Scientist: How does the starting design, a 91-residue minibinder, sit on its target, a TetR family transcriptional regulator?

Target: MEGFGGLFGDPEDLQKRMMEFAEQMQGQQKLAWADNAIGLAVQMTVAAISRVNVQGNAEEQAQQIRSLMATVFPEAVTLVREARQGLG

Starting binder: MLDFIERQLDRIVDNARALVRLTRRMAERFPGNPALRRVADDFERGRARFALRRVRAARREIARIRAGGRPPTERELMRLLRELMRLFRLV

Colleague: All structures and binding effects here are computed, with nothing measured experimentally. The binder's first helix lays L19, L22, T23 and M26 along a largely nonpolar surface that includes target L40, M44 and L79, while binder R25 and R29 form salt bridges with target E82 and E75. The following loop and second helix cover target V72, A48 and R51. The third helix rests against target M18, F21 and M25.

Scientist: Taking that as the baseline, is it correct that N15S/N33E outperforms it?

Colleague: No, predicted binding is on par. Binder S15 stays against target W33 and adds hydrogen bonds to it and target Q29, but binder E33 loses the asparagine's hydrogen bond to the backbone of target A48. Gains and losses may cancel, and the baseline stays.

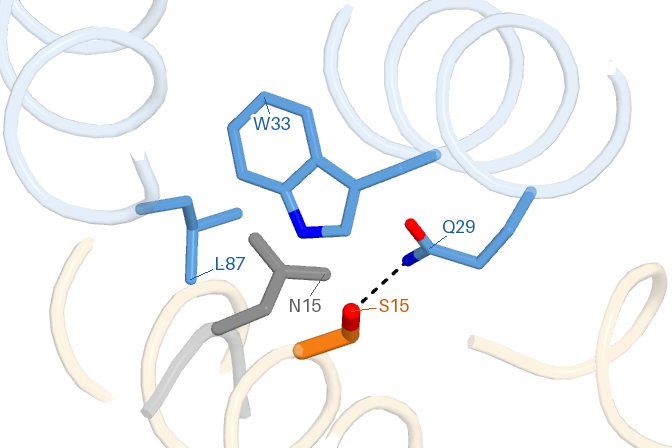
N15S is shown with the old side chain in gray, the new one in orange, and target Q29, W33 and L87 in blue. The close-ups each come from a single predicted structure, whose polar contacts are dashed; the discussion ignores those that don't recur across predictions.

Scientist: Should N15M be considered a downgrade?

Colleague: Yes, a predicted downgrade, so it is dropped. N15, in the binder's first helix, rests on target W33. With methionine the complex cannot be modelled reliably, so there are no new contacts to explain the result.

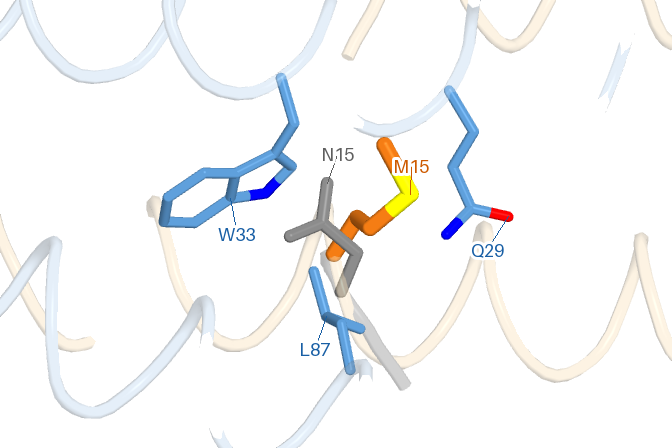
N15M is shown beside target Q29, W33 and L87.

Scientist: Does R24H strengthen the binder's hold?

Colleague: Yes, modelled binding strengthens, and H24 joins the baseline. Neither side chain at this first-helix position touches the target consistently. Elsewhere, binder L81 gains contact with target M18 and binder F4 loses target Q26, but these shifts offer no clear explanation.

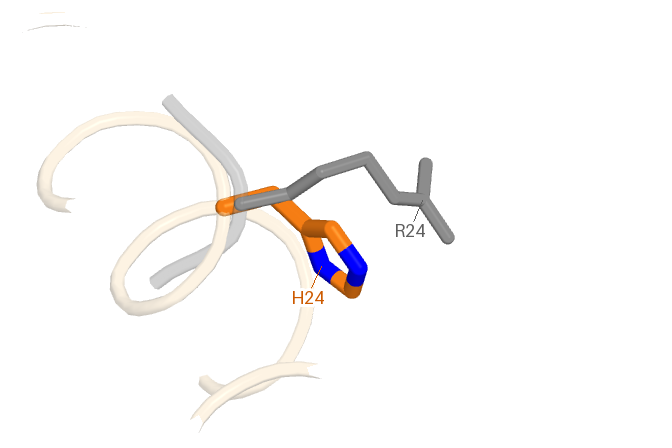
R24H is shown with no target residue near enough to draw.

Scientist: Is binding enhanced by D14F/N33W/A35W?

Colleague: No, it is predicted to be greatly diminished, and none is kept. In the baseline, binder D14 grazes target L87, binder N33 bonds to target A48, and binder A35 sits against target A47 and R51. The variant has no dependable placement. Three bulky rings may crowd the interface, though the blame cannot be assigned to one.

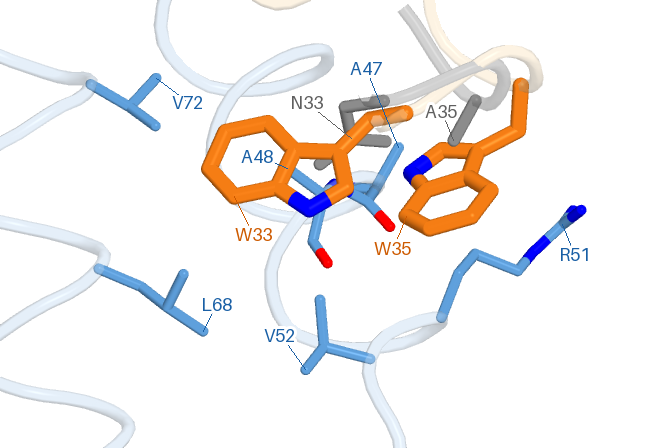
A35W and N33W are shown with target A47, A48, R51, V52, L68 and V72.

Scientist: Suppose Q8R is introduced. What happens to binding?

Colleague: Little change is expected, so the baseline keeps Q8. This first-helix glutamine only brushes target Q26, whereas arginine lies against it and hydrogen-bonds to target Q29. However, the third helix loses contacts with target L14 and M18, perhaps offsetting the gain.

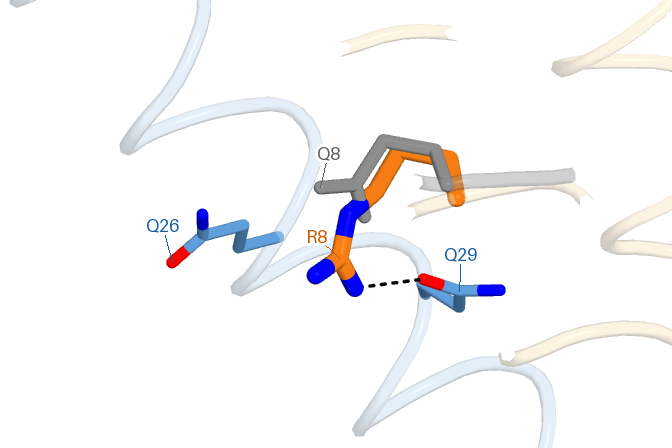
Q8R is shown with target Q26 and Q29.

Scientist: Is it correct to say that I12T outperforms the baseline?

Colleague: Correct, it does in the prediction, and it is carried forward. Binder I12 has no lasting target contact, while threonine hydrogen-bonds to target Q29. A small hydroxyl-bearing side chain plausibly suits that polar amide, even though a few third-helix contacts disappear.

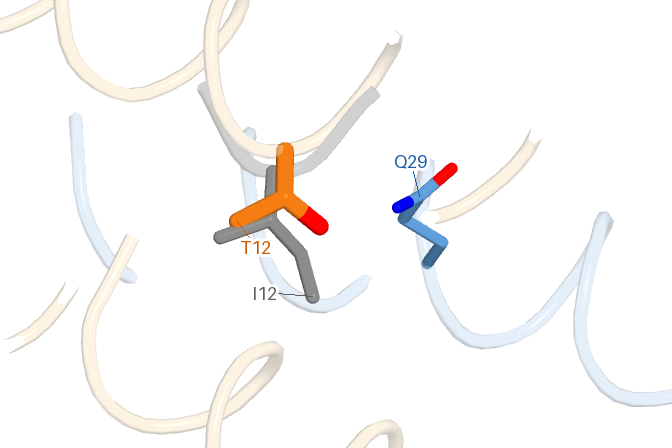
I12T is shown next to target Q29.

Scientist: On this baseline, with H24 and T12, is N15M a downgrade?

Colleague: Yes, a large predicted downgrade, so binder N15 stays. Methionine touches target W33, A83 and L87, but the backbone hydrogen bond with target W33 goes, and binder L19 loses target W33 and A37. Since serine is tolerated in the earlier pair, this site seems to prefer a short, polar side chain.

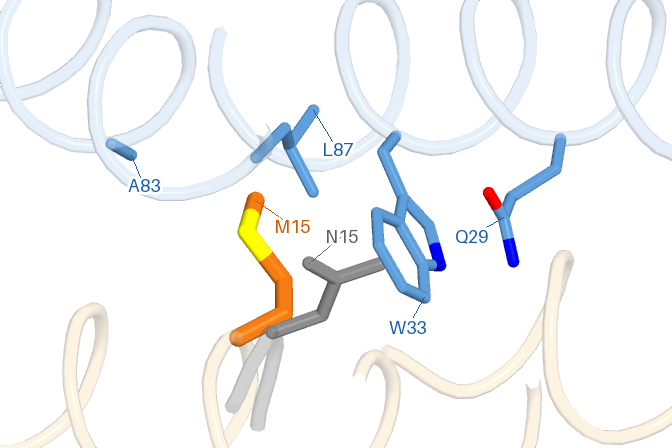
N15M is shown among target Q29, W33, A83 and L87.

Scientist: Does M26L tighten the hold on the target?

Colleague: Yes, computed binding is stronger, and L26 enters the baseline. Both side chains reach from the first helix to target M44, E75, A76 and L79. The partners do not change, so they don't explain the gain, although the less flexible leucine may give up less freedom on settling there.

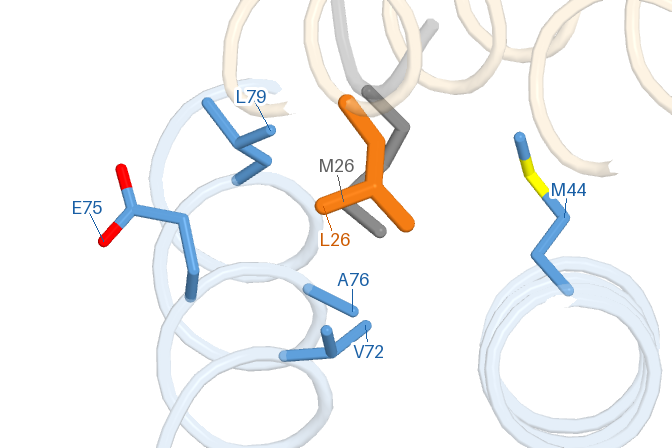
M26L is shown with target M44, V72, E75, A76 and L79.

Scientist: Does F88T enhance binding?

Colleague: No, predicted binding falls sharply, and F88 is retained. Its ring, on the binder's third helix, lies against target M25 and Q29, and the residue makes a backbone hydrogen bond with target N36. Threonine yields no trustworthy arrangement of the complex, possibly because it is too small and polar to replace that broad surface.

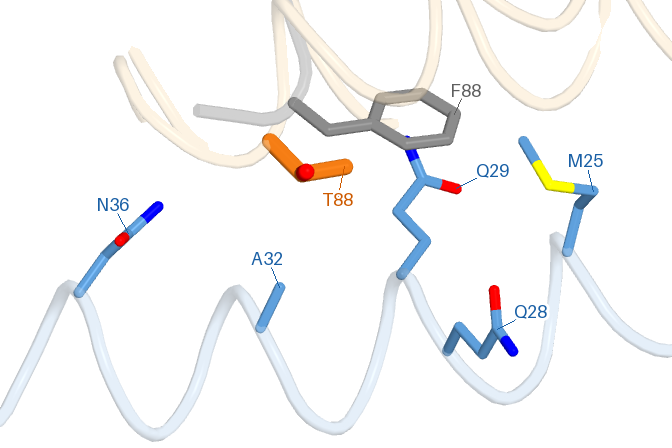
F88T is shown with target M25, Q28, Q29, A32 and N36.

Scientist: Suppose a round combines R29K/R38E/L81F. What happens?

Colleague: Binding is expected to improve, and all three are adopted. Binder K29 preserves the salt bridge with target E75 and also touches target L79. On the second helix, R38E turns a like-charge encounter with target R51 into a salt bridge. On the third, F81 spans target M18, F21 and M25, where leucine meets only target F21. Each could help, but none is isolated.

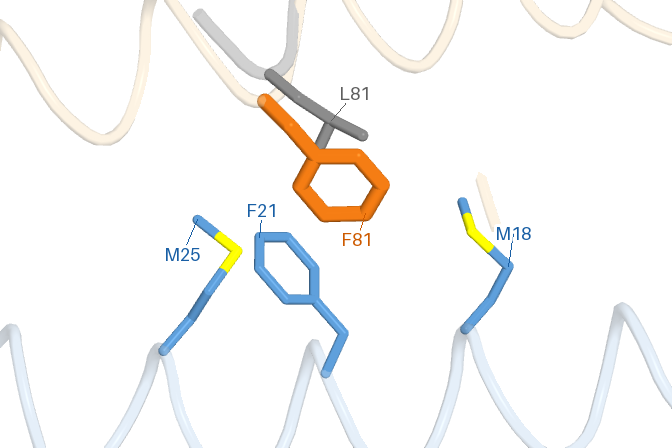
L81F is shown against target M18, F21 and M25.

Scientist: Is it correct that K29M/N33F beats the baseline?

Colleague: No, it is predicted to underperform badly and is set aside. F33, in the binder's loop, touches target A48, V52, L68 and V72 but loses the hydrogen bond to target A48. Binder M29 keeps its neighbours but cannot form the salt bridge with target E75. The added nonpolar contact apparently fails to compensate, though either substitution could be responsible.

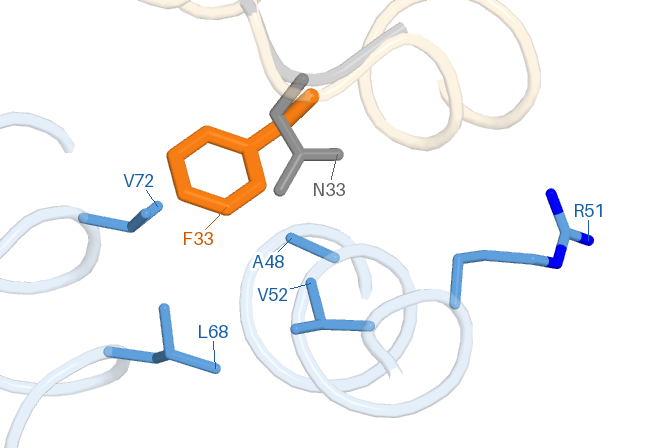
N33F is shown with target A48, R51, V52, L68 and V72.

Scientist: Should we regard F30L as a step down?

Colleague: Yes, a steep one in the prediction, so F30 stays. This binder loop residue covers target T71, V72 and E75, whereas leucine reaches only target V72. Being hydrophobic seems insufficient here without the ring's size and shape.

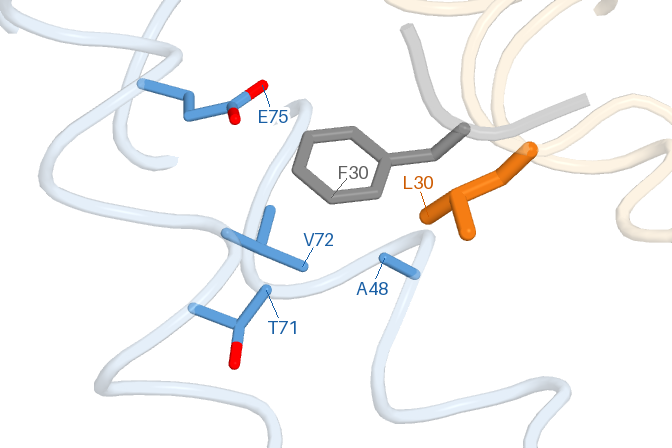
F30L is shown with target A48, T71, V72 and E75.

Scientist: Does Q8R/N33L strengthen binding?

Colleague: Yes, modelled binding strengthens, and both join the baseline. Binder R8 again contacts target Q26 and hydrogen-bonds to target Q29. Binder L33 trades the bond to target A48 for nonpolar contact with target L68, and binder R11 gains a hydrogen bond to the backbone of target L87. Q8R alone is neutral on an earlier baseline, which hints at a role for leucine without proving it.

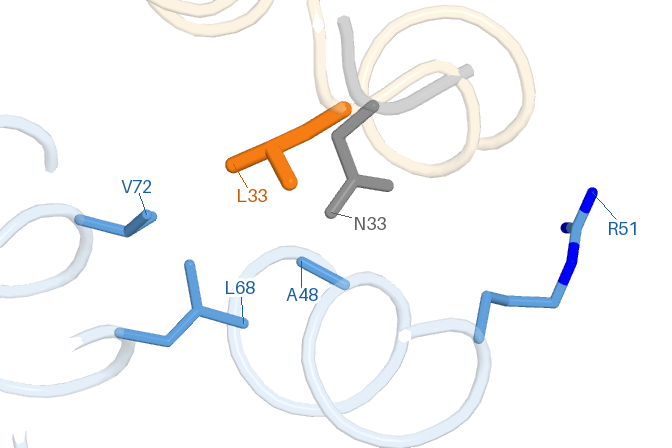
N33L is shown with target A48, R51, L68 and V72.

Scientist: Is binding enhanced by F30I/A35S?

Colleague: No, computed binding is much diminished, and neither is kept. Binder I30 retains the ring's partners, target T71, V72 and E75. S35, on the binder's second helix, stays against target A47 and R51 and adds a hydrogen bond to the former's backbone. These contacts don't account for the drop.

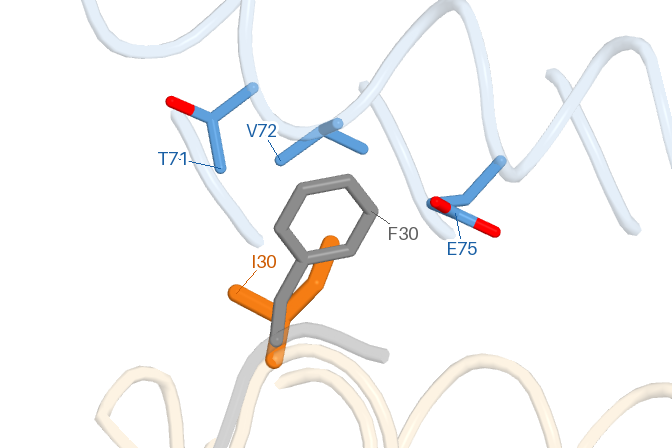
F30I is shown beside target T71, V72 and E75.

Scientist: What would happen if L22K were introduced?

Colleague: Binding is expected to weaken greatly, so binder L22 remains. From the first helix, leucine nestles against target W33, V80 and A83. Lysine instead meets target L79 and forms a salt bridge with target E82, while binder R11 and A18 lose target L87. The charge pair seems a poor exchange for that hydrophobic fit.

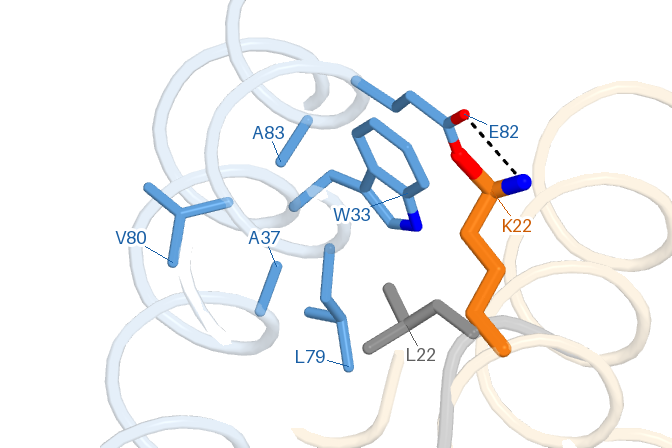
L22K is shown with target W33, A37, L79, V80, E82 and A83.

Scientist: Is it fair to say that D14F alone outperforms the baseline?

Colleague: No, it underperforms in the prediction and is dropped. The first-helix aspartate only skims target L87. Phenylalanine settles against it, but binder R11 and A18 stop packing there, and binder L22 loses target W33. The ring may displace useful neighbours.

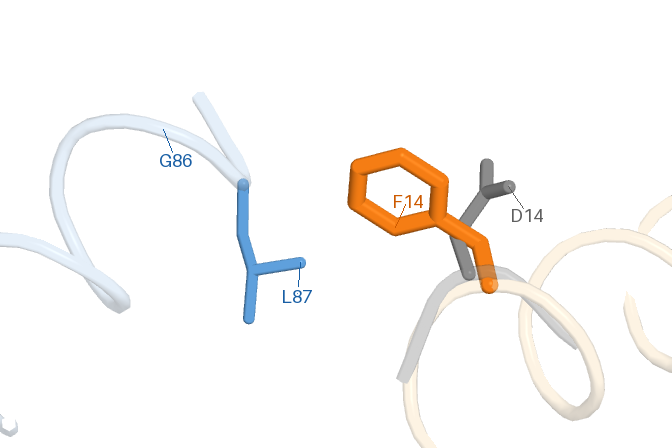
D14F is shown near target G86 and L87.

Scientist: Does R25M/F30H count as a downgrade?

Colleague: Yes, a large predicted downgrade, leaving the baseline unchanged. Binder M25 still touches target L79 but loses the salt bridge to target E82. Binder H30 replaces the phenylalanine's packing with a hydrogen bond to target E75, whose salt bridge with binder K29 also disappears. Lost charge pairing and lost packing may both matter, and this round cannot separate them.

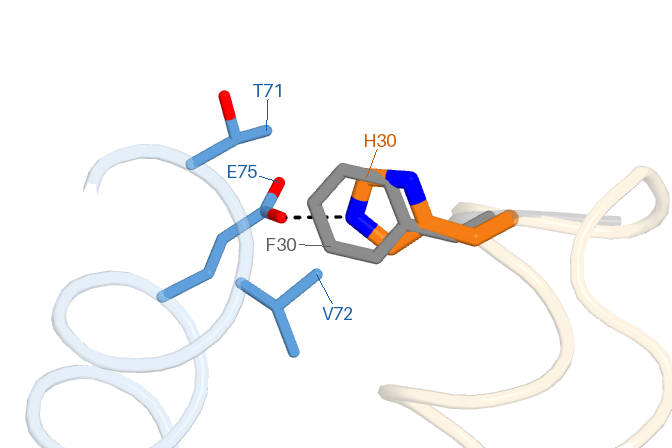
F30H is shown with target T71, V72 and E75.

Scientist: Which design is best overall?

Colleague: The one carrying Q8R/I12T/R24H/M26L/R29K/N33L/R38E/L81F. It is predicted to bind far better than the start, with a confidently modelled interface.

Final binder: MLDFIERRLDRTVDNARALVRLTHRLAEKFPGLPALREVADDFERGRARFALRRVRAARREIARIRAGGRPPTERELMRLFRELMRLFRLV

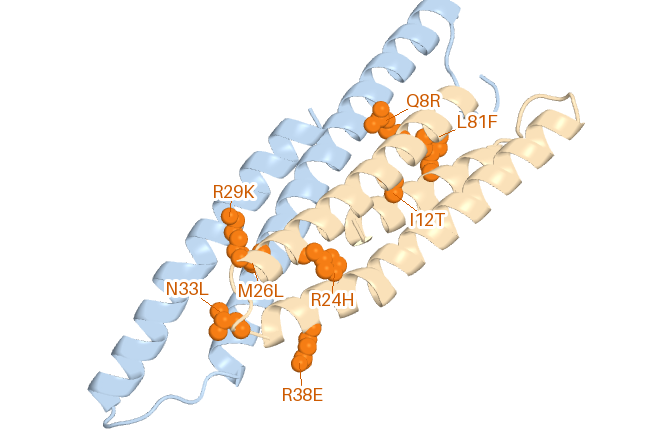
The final complex is shown with the target in pale blue, the binder in pale orange, and side chains that differ from the start as orange spheres.

Scientist: So what does this target want from a binder?

Colleague: The predictions favor a closely fitted hydrophobic core. Binder L22 sits against target W33, V80 and A83, and binder L26 against target M44, A76 and L79. Phenylalanine is preferred at binder position 30, over target T71, V72 and E75, and at binder position 88, over target M25 and Q29. Binder L33 and F81 extend this packing, though their support comes from combined substitutions.

Around that core, they favor short polar residues, with binder T12 facing target Q29 and binder N15 facing target W33. The best design also has complementary charges, pairing binder R25, K29 and E38 with target E82, E75 and R51 respectively, although no pair is tested alone. Binder H24 is favored for reasons that remain unclear.

The predictions argue against replacing binder F30 or F88 with smaller residues, putting lysine at binder position 22, or adding hydrophobic bulk at binder positions 14 and 15. An extra contact or salt bridge is unlikely to pay if it disturbs the packing already there.